Researcher: The target is an HTH cro/C1-type domain-containing protein from Sneathia, possibly just one domain of it: MKYKYQNLKDTIKEKGYMLEYIARELGISPITLNSKIKGTCPFKLPEMYKIIDTLDLKKEDILNIFFEIKSH

The starting binder is a nanobody: QVQLQESGGGLVQPGGSLRLSCAASGSISGISLMGWYRQDPGKGRELVALILSDGKTRYAGSVKGRFTISRDNAKNTVYLEMSSLKPEDTAVYYCNAGQYGEDDTDLSFWGQGTQVTVSS

Computed backbone of the complex, before any changes:
């Protein structure tokens, strides 16, 4: 229950990246990225696209990570 | 602690080649990504190339096709093969390594930097 986007945080680690690196790619501080992952600050659409590209996310991953869309 | 030692920088003519090396030593367990950044005076460090422990790579657009990053996990060493060098590649090049720490903490380490100068 720590993070709104816990799946994103987990995926970053599973793929071998660091939060600091992702923050650099987005042009934001690691503190700001942490706030966005916690859900206290919203992601901007360009930031989501950059994360998708950097992590090579598939459609299913994108839905799980950013939209919490689940099957019926 | 992780110590990073760069080598291989120098002066080279345009169109020339250089090979940078960065050896990691110390408490190296859990090192994941390694990479090269470069810095012009008065600017921030920019990513040049990144390599993950599984060999996946990423490059800055300005160096794609000219630079190749590679990694010898047995020696904990990362290399940057630079070819077709241009004056705009002149910079101090820094090695970077990320390490997963305990309690989901991430650690980041930087070398001292090695100067690359491309000049006729």
């Amino acid at each position: 229950m720590k993070y709104k986007y816990q799946n994103l945080k987990d995926t970053i680690k599973e793929k071998g990246y660091m939060l600091e690196y992702i923050a650099r790619e987005l042009g934001i501080s690691p503190i700001t990225l942490n706030s966005k992952i916690k859900g206290t600050c919203p992601f901007k659409l360009p930031e989501m696209y950059k994360i998708i590209d950097t992590l090579d996310l598939k459609k299913e991953d994108i839905l799980n990570i950013f939209f919490e869309i689940k099957s019926h | 602690q992780v110590q990073l030692q760069e080598s291989g920088g120098g002066l080279v003519q345009p169109g020339g080649s250089l090979r940078l090396s960065c050896a990691a030593s110390g408490s190296i367990s859990g090192i994941s990504l390694m990479g090269w950044y470069r810095q012009d005076p008065g600017k921030g460090r920019e990513l040049v190339a990144l390599i993950l422990s599984d060999g996946k790579t990423r490059y800055a657009g300005s160096v794609k096709g000219r630079f190749t990053i590679s990694r010898d996990n047995a020696k904990n060493t990362v290399y940057l093969e630079m070819s077709s060098l241009k004056p705009e590649d002149t910079a101090v090049y820094y090695c970077n390594a990320g390490q997963y720490g305990e309690d989901d903490t991430d650690l980041s380490f930087w070398g001292q930097g090695t100067q690359v100068t491309v000049s006729s």

Where does it sit?

Modeller: All structures and binding outcomes here are predictions, not measurements. Numbering runs sequentially along each chain, without an antibody scheme. The nanobody covers the target's G16–Y17–M18 loop and neighbouring helices. Its L33, L50, L52 and R58 gather around target Y17, Y100 and D106 of CDR3 lie on target M18, and framework Y37 meets target R24.

Researcher: The first step is K56Y/G98R/D106W. K56 in CDR2 grazes target Y17 and D56. In CDR3, G98 brushes target M18 and D106 rests on it. What happens?

Modeller: This is expected to hurt. No reliable pose emerges, so any explanation is tentative, but two much larger side chains may crowd target M18.

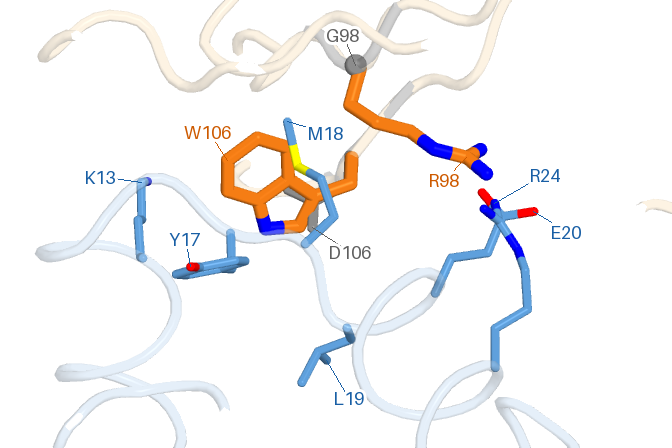
D106W and G98R, laid onto the earlier pose near target M18, L19 and E20, with old side chains gray, new ones orange and target residues blue. Dashes in these pictures mark polar contacts in a single prediction; the text counts only contacts that most of the models share.

Researcher: And L52I/Q99R/S108N? L52 in CDR2 lies against target Y17, while in CDR3, Q99 skims target M18 and S108 hydrogen-bonds to target E20.

Modeller: The variant is a poorer predicted binder. Its placement is uncertain, leaving no contacts to explain why these mostly modest changes fail.

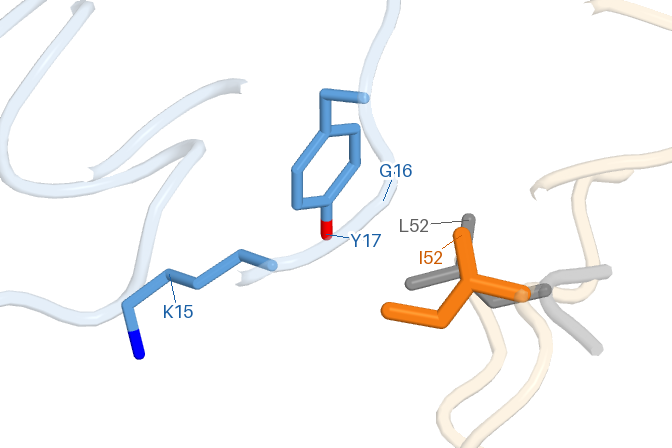
L52I beside target K15, G16 and Y17.

Researcher: What about S32D/L33F/D106S? In CDR1, S32 grazes target G16 and M18, and L33 sits on target Y17 and M18. D106 also touches that methionine.

Modeller: They are predicted to impair binding, with no dependable pose. A rigid phenyl ring may fit poorly against the loop, though the other mutations could equally be responsible.

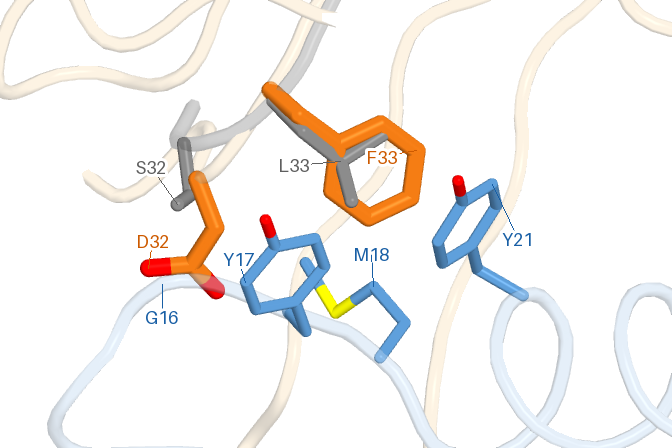
L33F and S32D, laid onto the earlier pose near target G16, Y17 and M18.

Researcher: Take L52P/R58L/Y100K. L52 and R58, both in CDR2, touch target Y17. R58 also contacts target T54, hydrogen-bonds to Y21 and pairs with D53. Y100 lies on target K13, G16 and M18 and bonds to the backbone there.

Modeller: The set is predicted to be deleterious, and the pose is unresolved. Leucine cannot make arginine's polar contacts, proline may distort CDR2, and lysine could repel target K13.

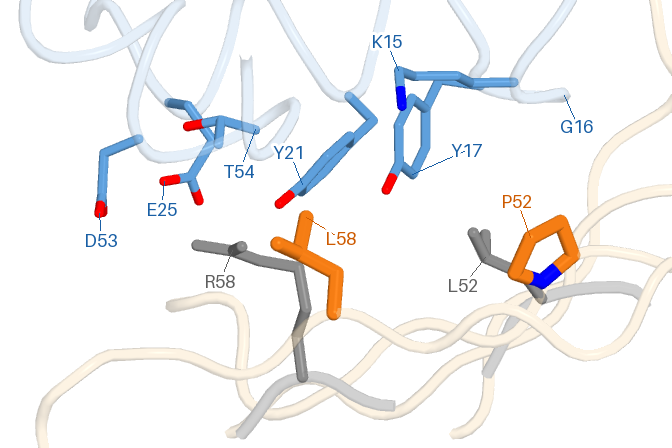
R58L and L52P near target Y17, Y21, D53 and T54.

Researcher: How does L33F/Y100A/S108T fare? L33 and Y100 share target M18, and S108 bonds to target E20.

Modeller: It is expected to hurt, again without a trustworthy pose. Alanine removes the ring and hydroxyl that held the target loop, a plausible but unisolated cause.

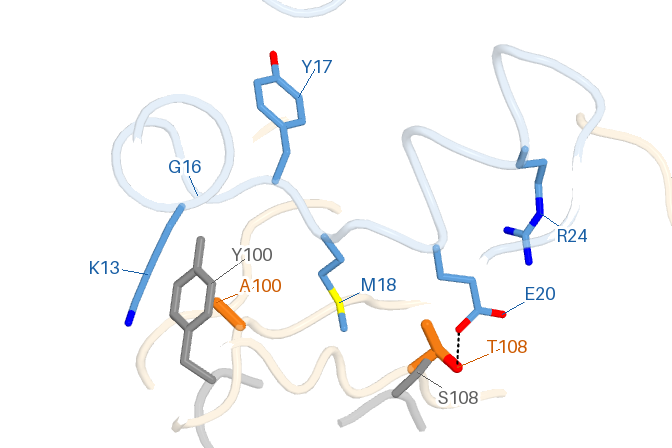
Y100A and S108T near target K13, M18 and E20.

Researcher: Next is L33Q/D106E. L33 touches target Y17 and M18, and D106 only M18.

Modeller: The pair is predicted to improve binding and is carried forward. Q33 hydrogen-bonds to the target's M18 backbone and lies against M18 and Y21. E106 extends to target L19 and bonds to its backbone. Both seem to satisfy exposed main-chain groups, apparently outweighing lost bonds from binder Y37, Y100 and S108. Neither can take sole credit.

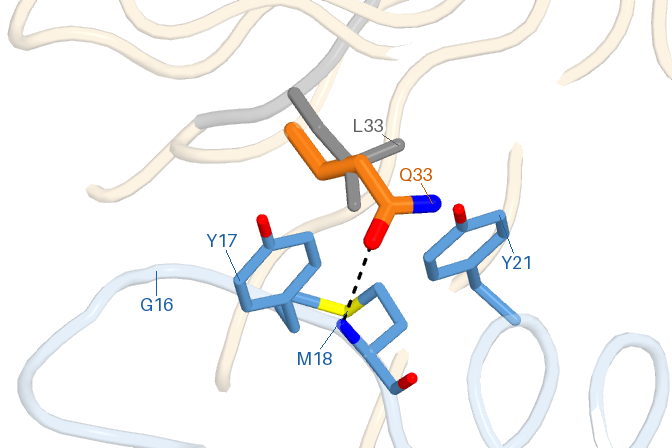
L33Q beside target Y17, M18 and Y21.

Researcher: From there, Q33G/R58M/D104I? Q33 holds the target's M18 backbone, R58 now bonds to its D53 backbone, and D104 in CDR3 touches target K9 and forms a salt bridge with K13.

Modeller: That is a far poorer predicted binder, with no credible pose. None of the replacement side chains can keep those polar links, which probably contributes.

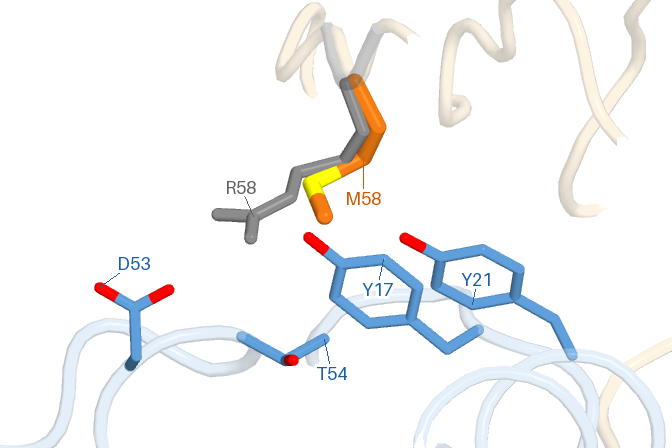
R58M, laid onto the earlier pose near target Y21, D53 and T54.

Researcher: What of S32V/K56R? S32 touches target G16 and bonds to its backbone, while K56 has no stable partner.

Modeller: These are predicted to be damaging. V32 keeps the contact but lacks a hydroxyl for the bond. R56 reaches the target's K15 backbone, but R58 lets go of the D53 backbone, so the trade appears unfavourable.

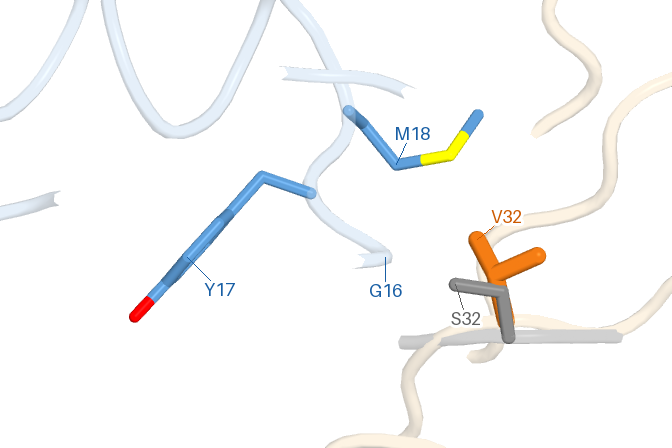
S32V beside target G16, Y17 and M18.

Researcher: Consider L52E/R58Y/Y100R. L52 rests on target Y17, R58 meets target D53 and T54, and Y100 lies on target K13 and M18.

Modeller: This is expected to hurt badly, and no pose is convincing. Charges replace two packing side chains, and the arginine might also repel target K13.

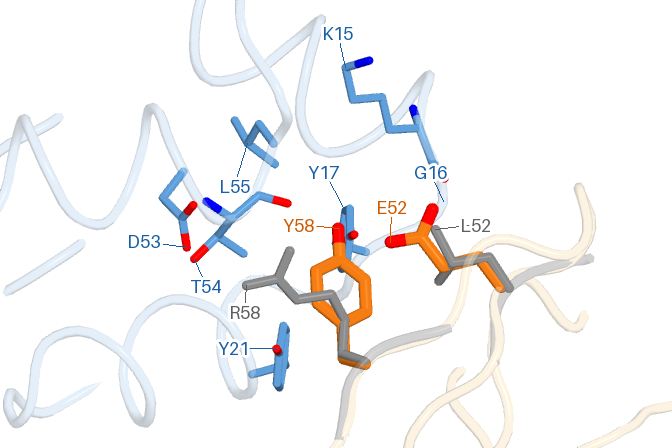
R58Y and L52E, laid onto the earlier pose near target Y17, Y21 and T54.

Researcher: And Y100W/D104M? Y100 also bonds to the target's Y17 backbone, and D104 pairs with target K13.

Modeller: Together they are predicted to impair binding. W100 keeps that bond and spreads onto target K9 and L19. However, M104 touches target K9 and K13 without a salt bridge, and R58 loses target D53 and T54. Those losses may outweigh the extra packing.

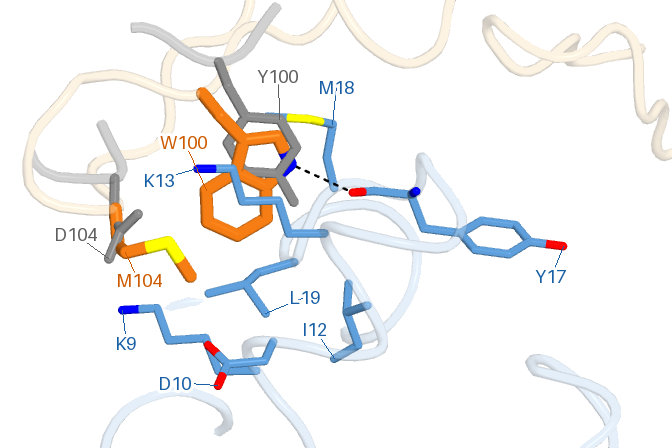
Y100W and D104M near target K9, K13, M18 and L19.

Researcher: How about S32N/R58K/G98T? S32 bonds to target G16, R58 to target D53, and G98 skims target M18.

Modeller: They are predicted to be strongly deleterious, leaving the pose undefined. Lysine preserves the charge at 58, so charge alone does not rescue this set. Its shorter reach or crowding at 32 or 98 could matter.

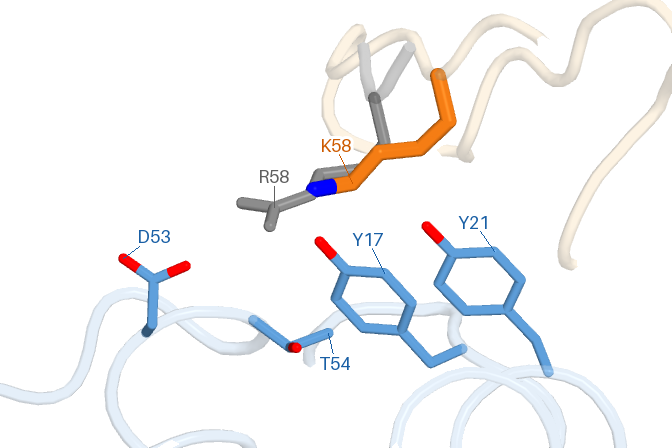
R58K near target Y21, D53 and T54.

Researcher: Now L50I/Q99R/Y100W. L50 in CDR2 touches target Y21, Q99 grazes target M18, and Y100 lies on target K13 and M18.

Modeller: This is a better predicted binder and becomes the best design so far. I50 touches both target Y17 and Y21, while R99 stays peripheral. W100 covers target K9, K13, M18 and L19, this time with D104 retained. Binder Y37 and E106 gain bonds to target E20. The broad indole plausibly suits the methionine, leucine and greasy lysine stems, though its contribution isn't isolated.

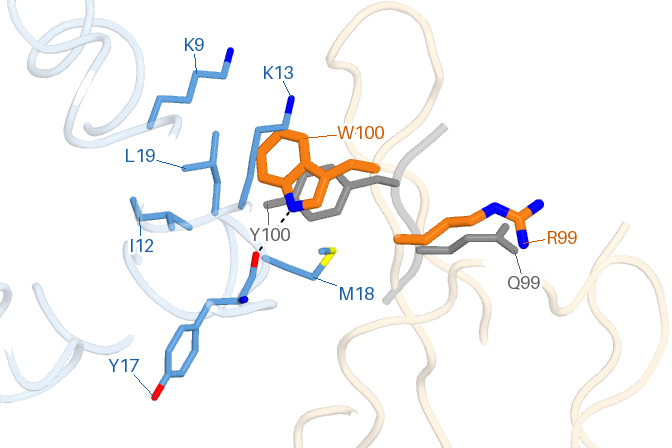
Y100W and Q99R near target K9, K13, M18 and L19.

Researcher: What does R99Q/W100Y/E106D do? R99 brushes target M18, W100 spans target K9 to L19, and E106 bonds to the target's L19 and E20 backbone.

Modeller: These reversions are expected to hurt. Y100 gives up target K9 and L19, D106 loses the E20 bond, and D104's salt bridge disappears. Reach seems to matter at 100 and 106.

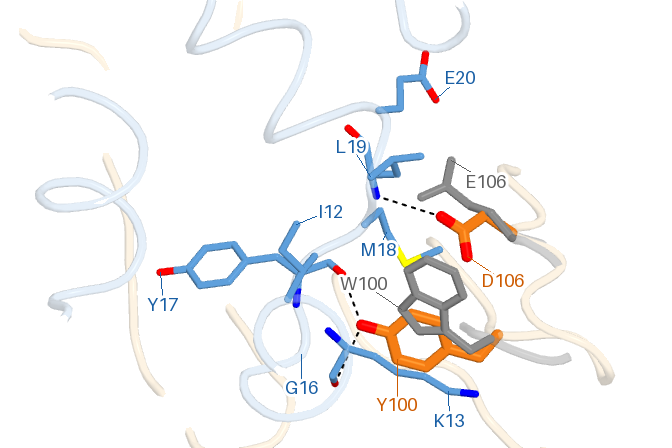
W100Y and E106D near target K13, M18, L19 and E20.

Researcher: And G101R/D104L? G101 in CDR3 has no lasting contact, while D104 touches target K9 and pairs with K13.

Modeller: The variant is a poorer predicted binder. R101 finds no partner. L104 touches target K13 and bonds to K9 through its own backbone, apparently too little to replace the salt bridge. Losing glycine may also restrict the loop.

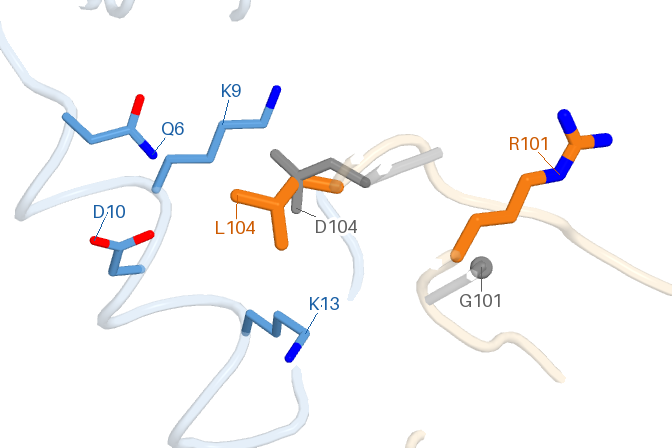
D104L and G101R near target K9 and K13.

Researcher: Then D54S/D104L/L107I? D54 in CDR2 makes no stable contact, D104 pairs with target K13, and L107 in CDR3 grazes target M18.

Modeller: This is predicted to be beneficial, and all three mutations are kept. L104 now settles among target Y3, K9, L19, N34, I37 and K38, a partly hydrophobic pocket. Binder D103 bonds to target Y3, and W100 reaches target I12. S54 and I107 make no persistent contacts. Since D104L also featured in the previous step, its value seems to depend on context, perhaps on G101 letting the loop bend.

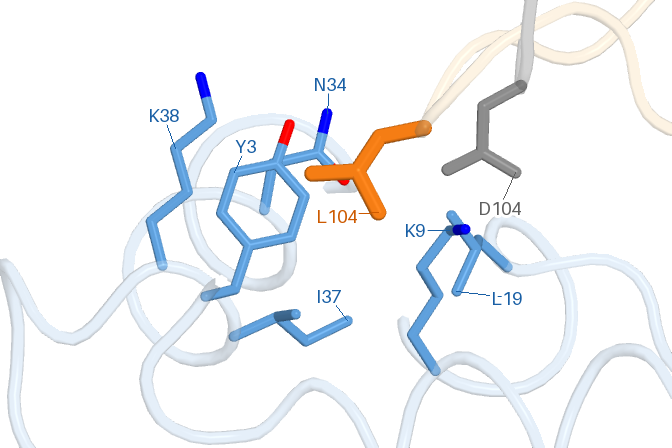
D104L among target Y3, L19, N34, I37 and K38, with the old binder laid onto the new pose.

Researcher: What about Q33L/W100Y/E106D? Q33 and E106 bond to the target backbone from M18 to E20, and W100 covers the patch around target I12.

Modeller: They are predicted to be highly damaging. L33 packs but cannot make the hydrogen bond, and Y100 retains only target K13. D106 keeps its backbone bonds but sits close to the like-charged target E20. New R58 contacts apparently cannot compensate.

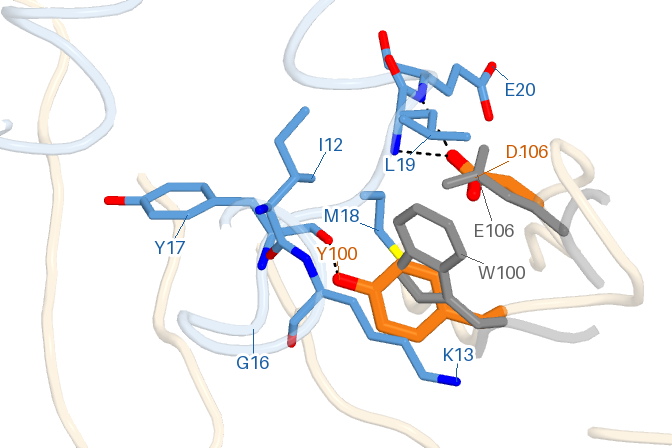
W100Y and E106D near target I12, K13, L19 and E20.

Researcher: And L52F/L104W/E106N? L52 lies on target G16 and Y17, L104 occupies the pocket, and E106 holds the target's L19 and E20 backbone.

Modeller: The result is a much poorer predicted binder with no settled pose. The aromatics may be too bulky, and asparagine is shorter and uncharged.

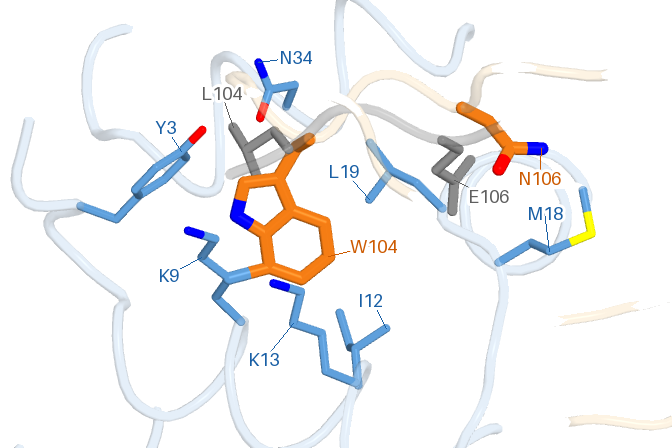
L104W and E106N near target Y3, K9, L19 and N34.

Researcher: How does L52V/E106I compare? L52 touches target G16 and Y17, and E106 lies on target M18 and L19 alongside its backbone bonds.

Modeller: It is predicted to impair binding. Both replacements keep their packing partners, but I106 cannot form those bonds, and framework Y37 and R45 lose their hold on the target. That suggests packing alone is insufficient at 106.

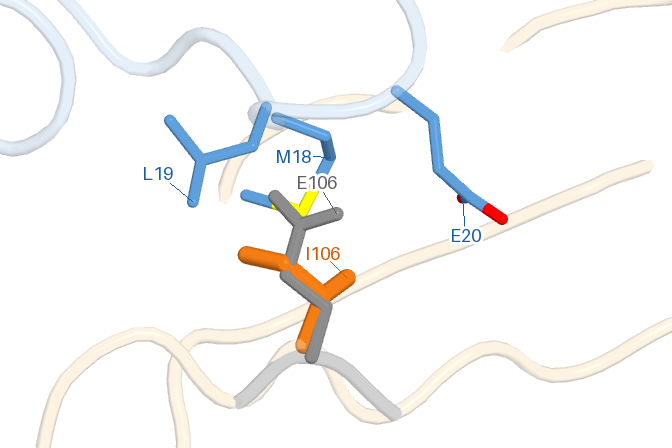
E106I beside target M18, L19 and E20.

Researcher: What about S32N/Q33L/R99M? S32 and Q33 bond to the target backbone at G16 and M18, and R99 skims M18.

Modeller: This is expected to hurt severely, and no pose can be trusted. Leucine again removes glutamine's hydrogen-bonding group, and asparagine may be too large at 32.

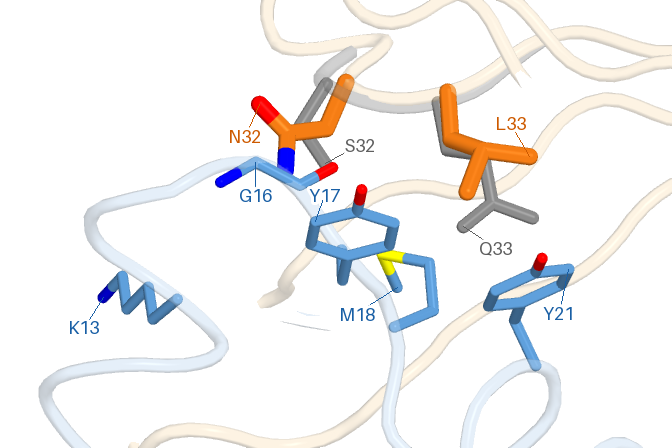
Q33L and S32N near target G16, Y17 and M18.

Researcher: Which design comes out best?

Modeller: The one carrying L33Q/L50I/D54S/Q99R/Y100W/D104L/D106E/L107I. It is a far better predicted binder than the start, although its modelled interface is only moderately confident.

Its sequence is: QVQLQESGGGLVQPGGSLRLSCAASGSISGISQMGWYRQDPGKGRELVAIILSSGKTRYAGSVKGRFTISRDNAKNTVYLEMSSLKPEDTAVYYCNAGRWGEDLTEISFWGQGTQVTVSS

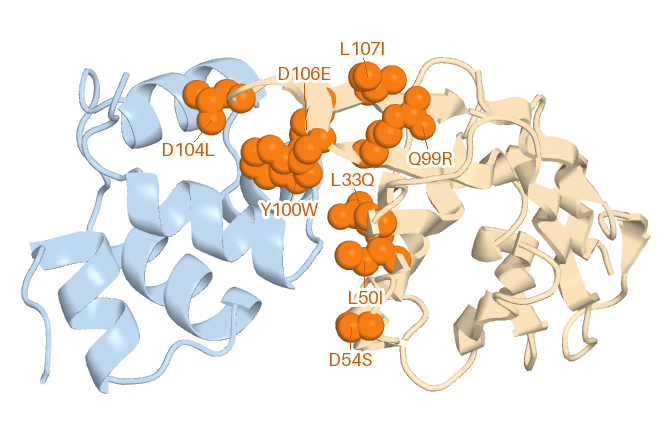
The whole final complex, with the target pale blue, the binder pale orange and side chains that differ from the start as orange spheres.

Researcher: So what does this target want from a binder?

Modeller: The predictions favor polar side chains that grip the target backbone from G16 to E20: serine at binder position 32, glutamine at 33 and glutamate at 106. They favor tryptophan at 100 over target I12, M18 and L19, and leucine at 104 by target I37, with G101 retained. Around target Y17 and Y21, they favor aliphatic residues at 50 and 52 and arginine at 58.

They disfavor stripping those backbone bonds, shortening 106, shrinking 100 or making it positive, and enlarging 52 or 104 to an aromatic. Every mutation came with others, so these preferences are inferred from combinations.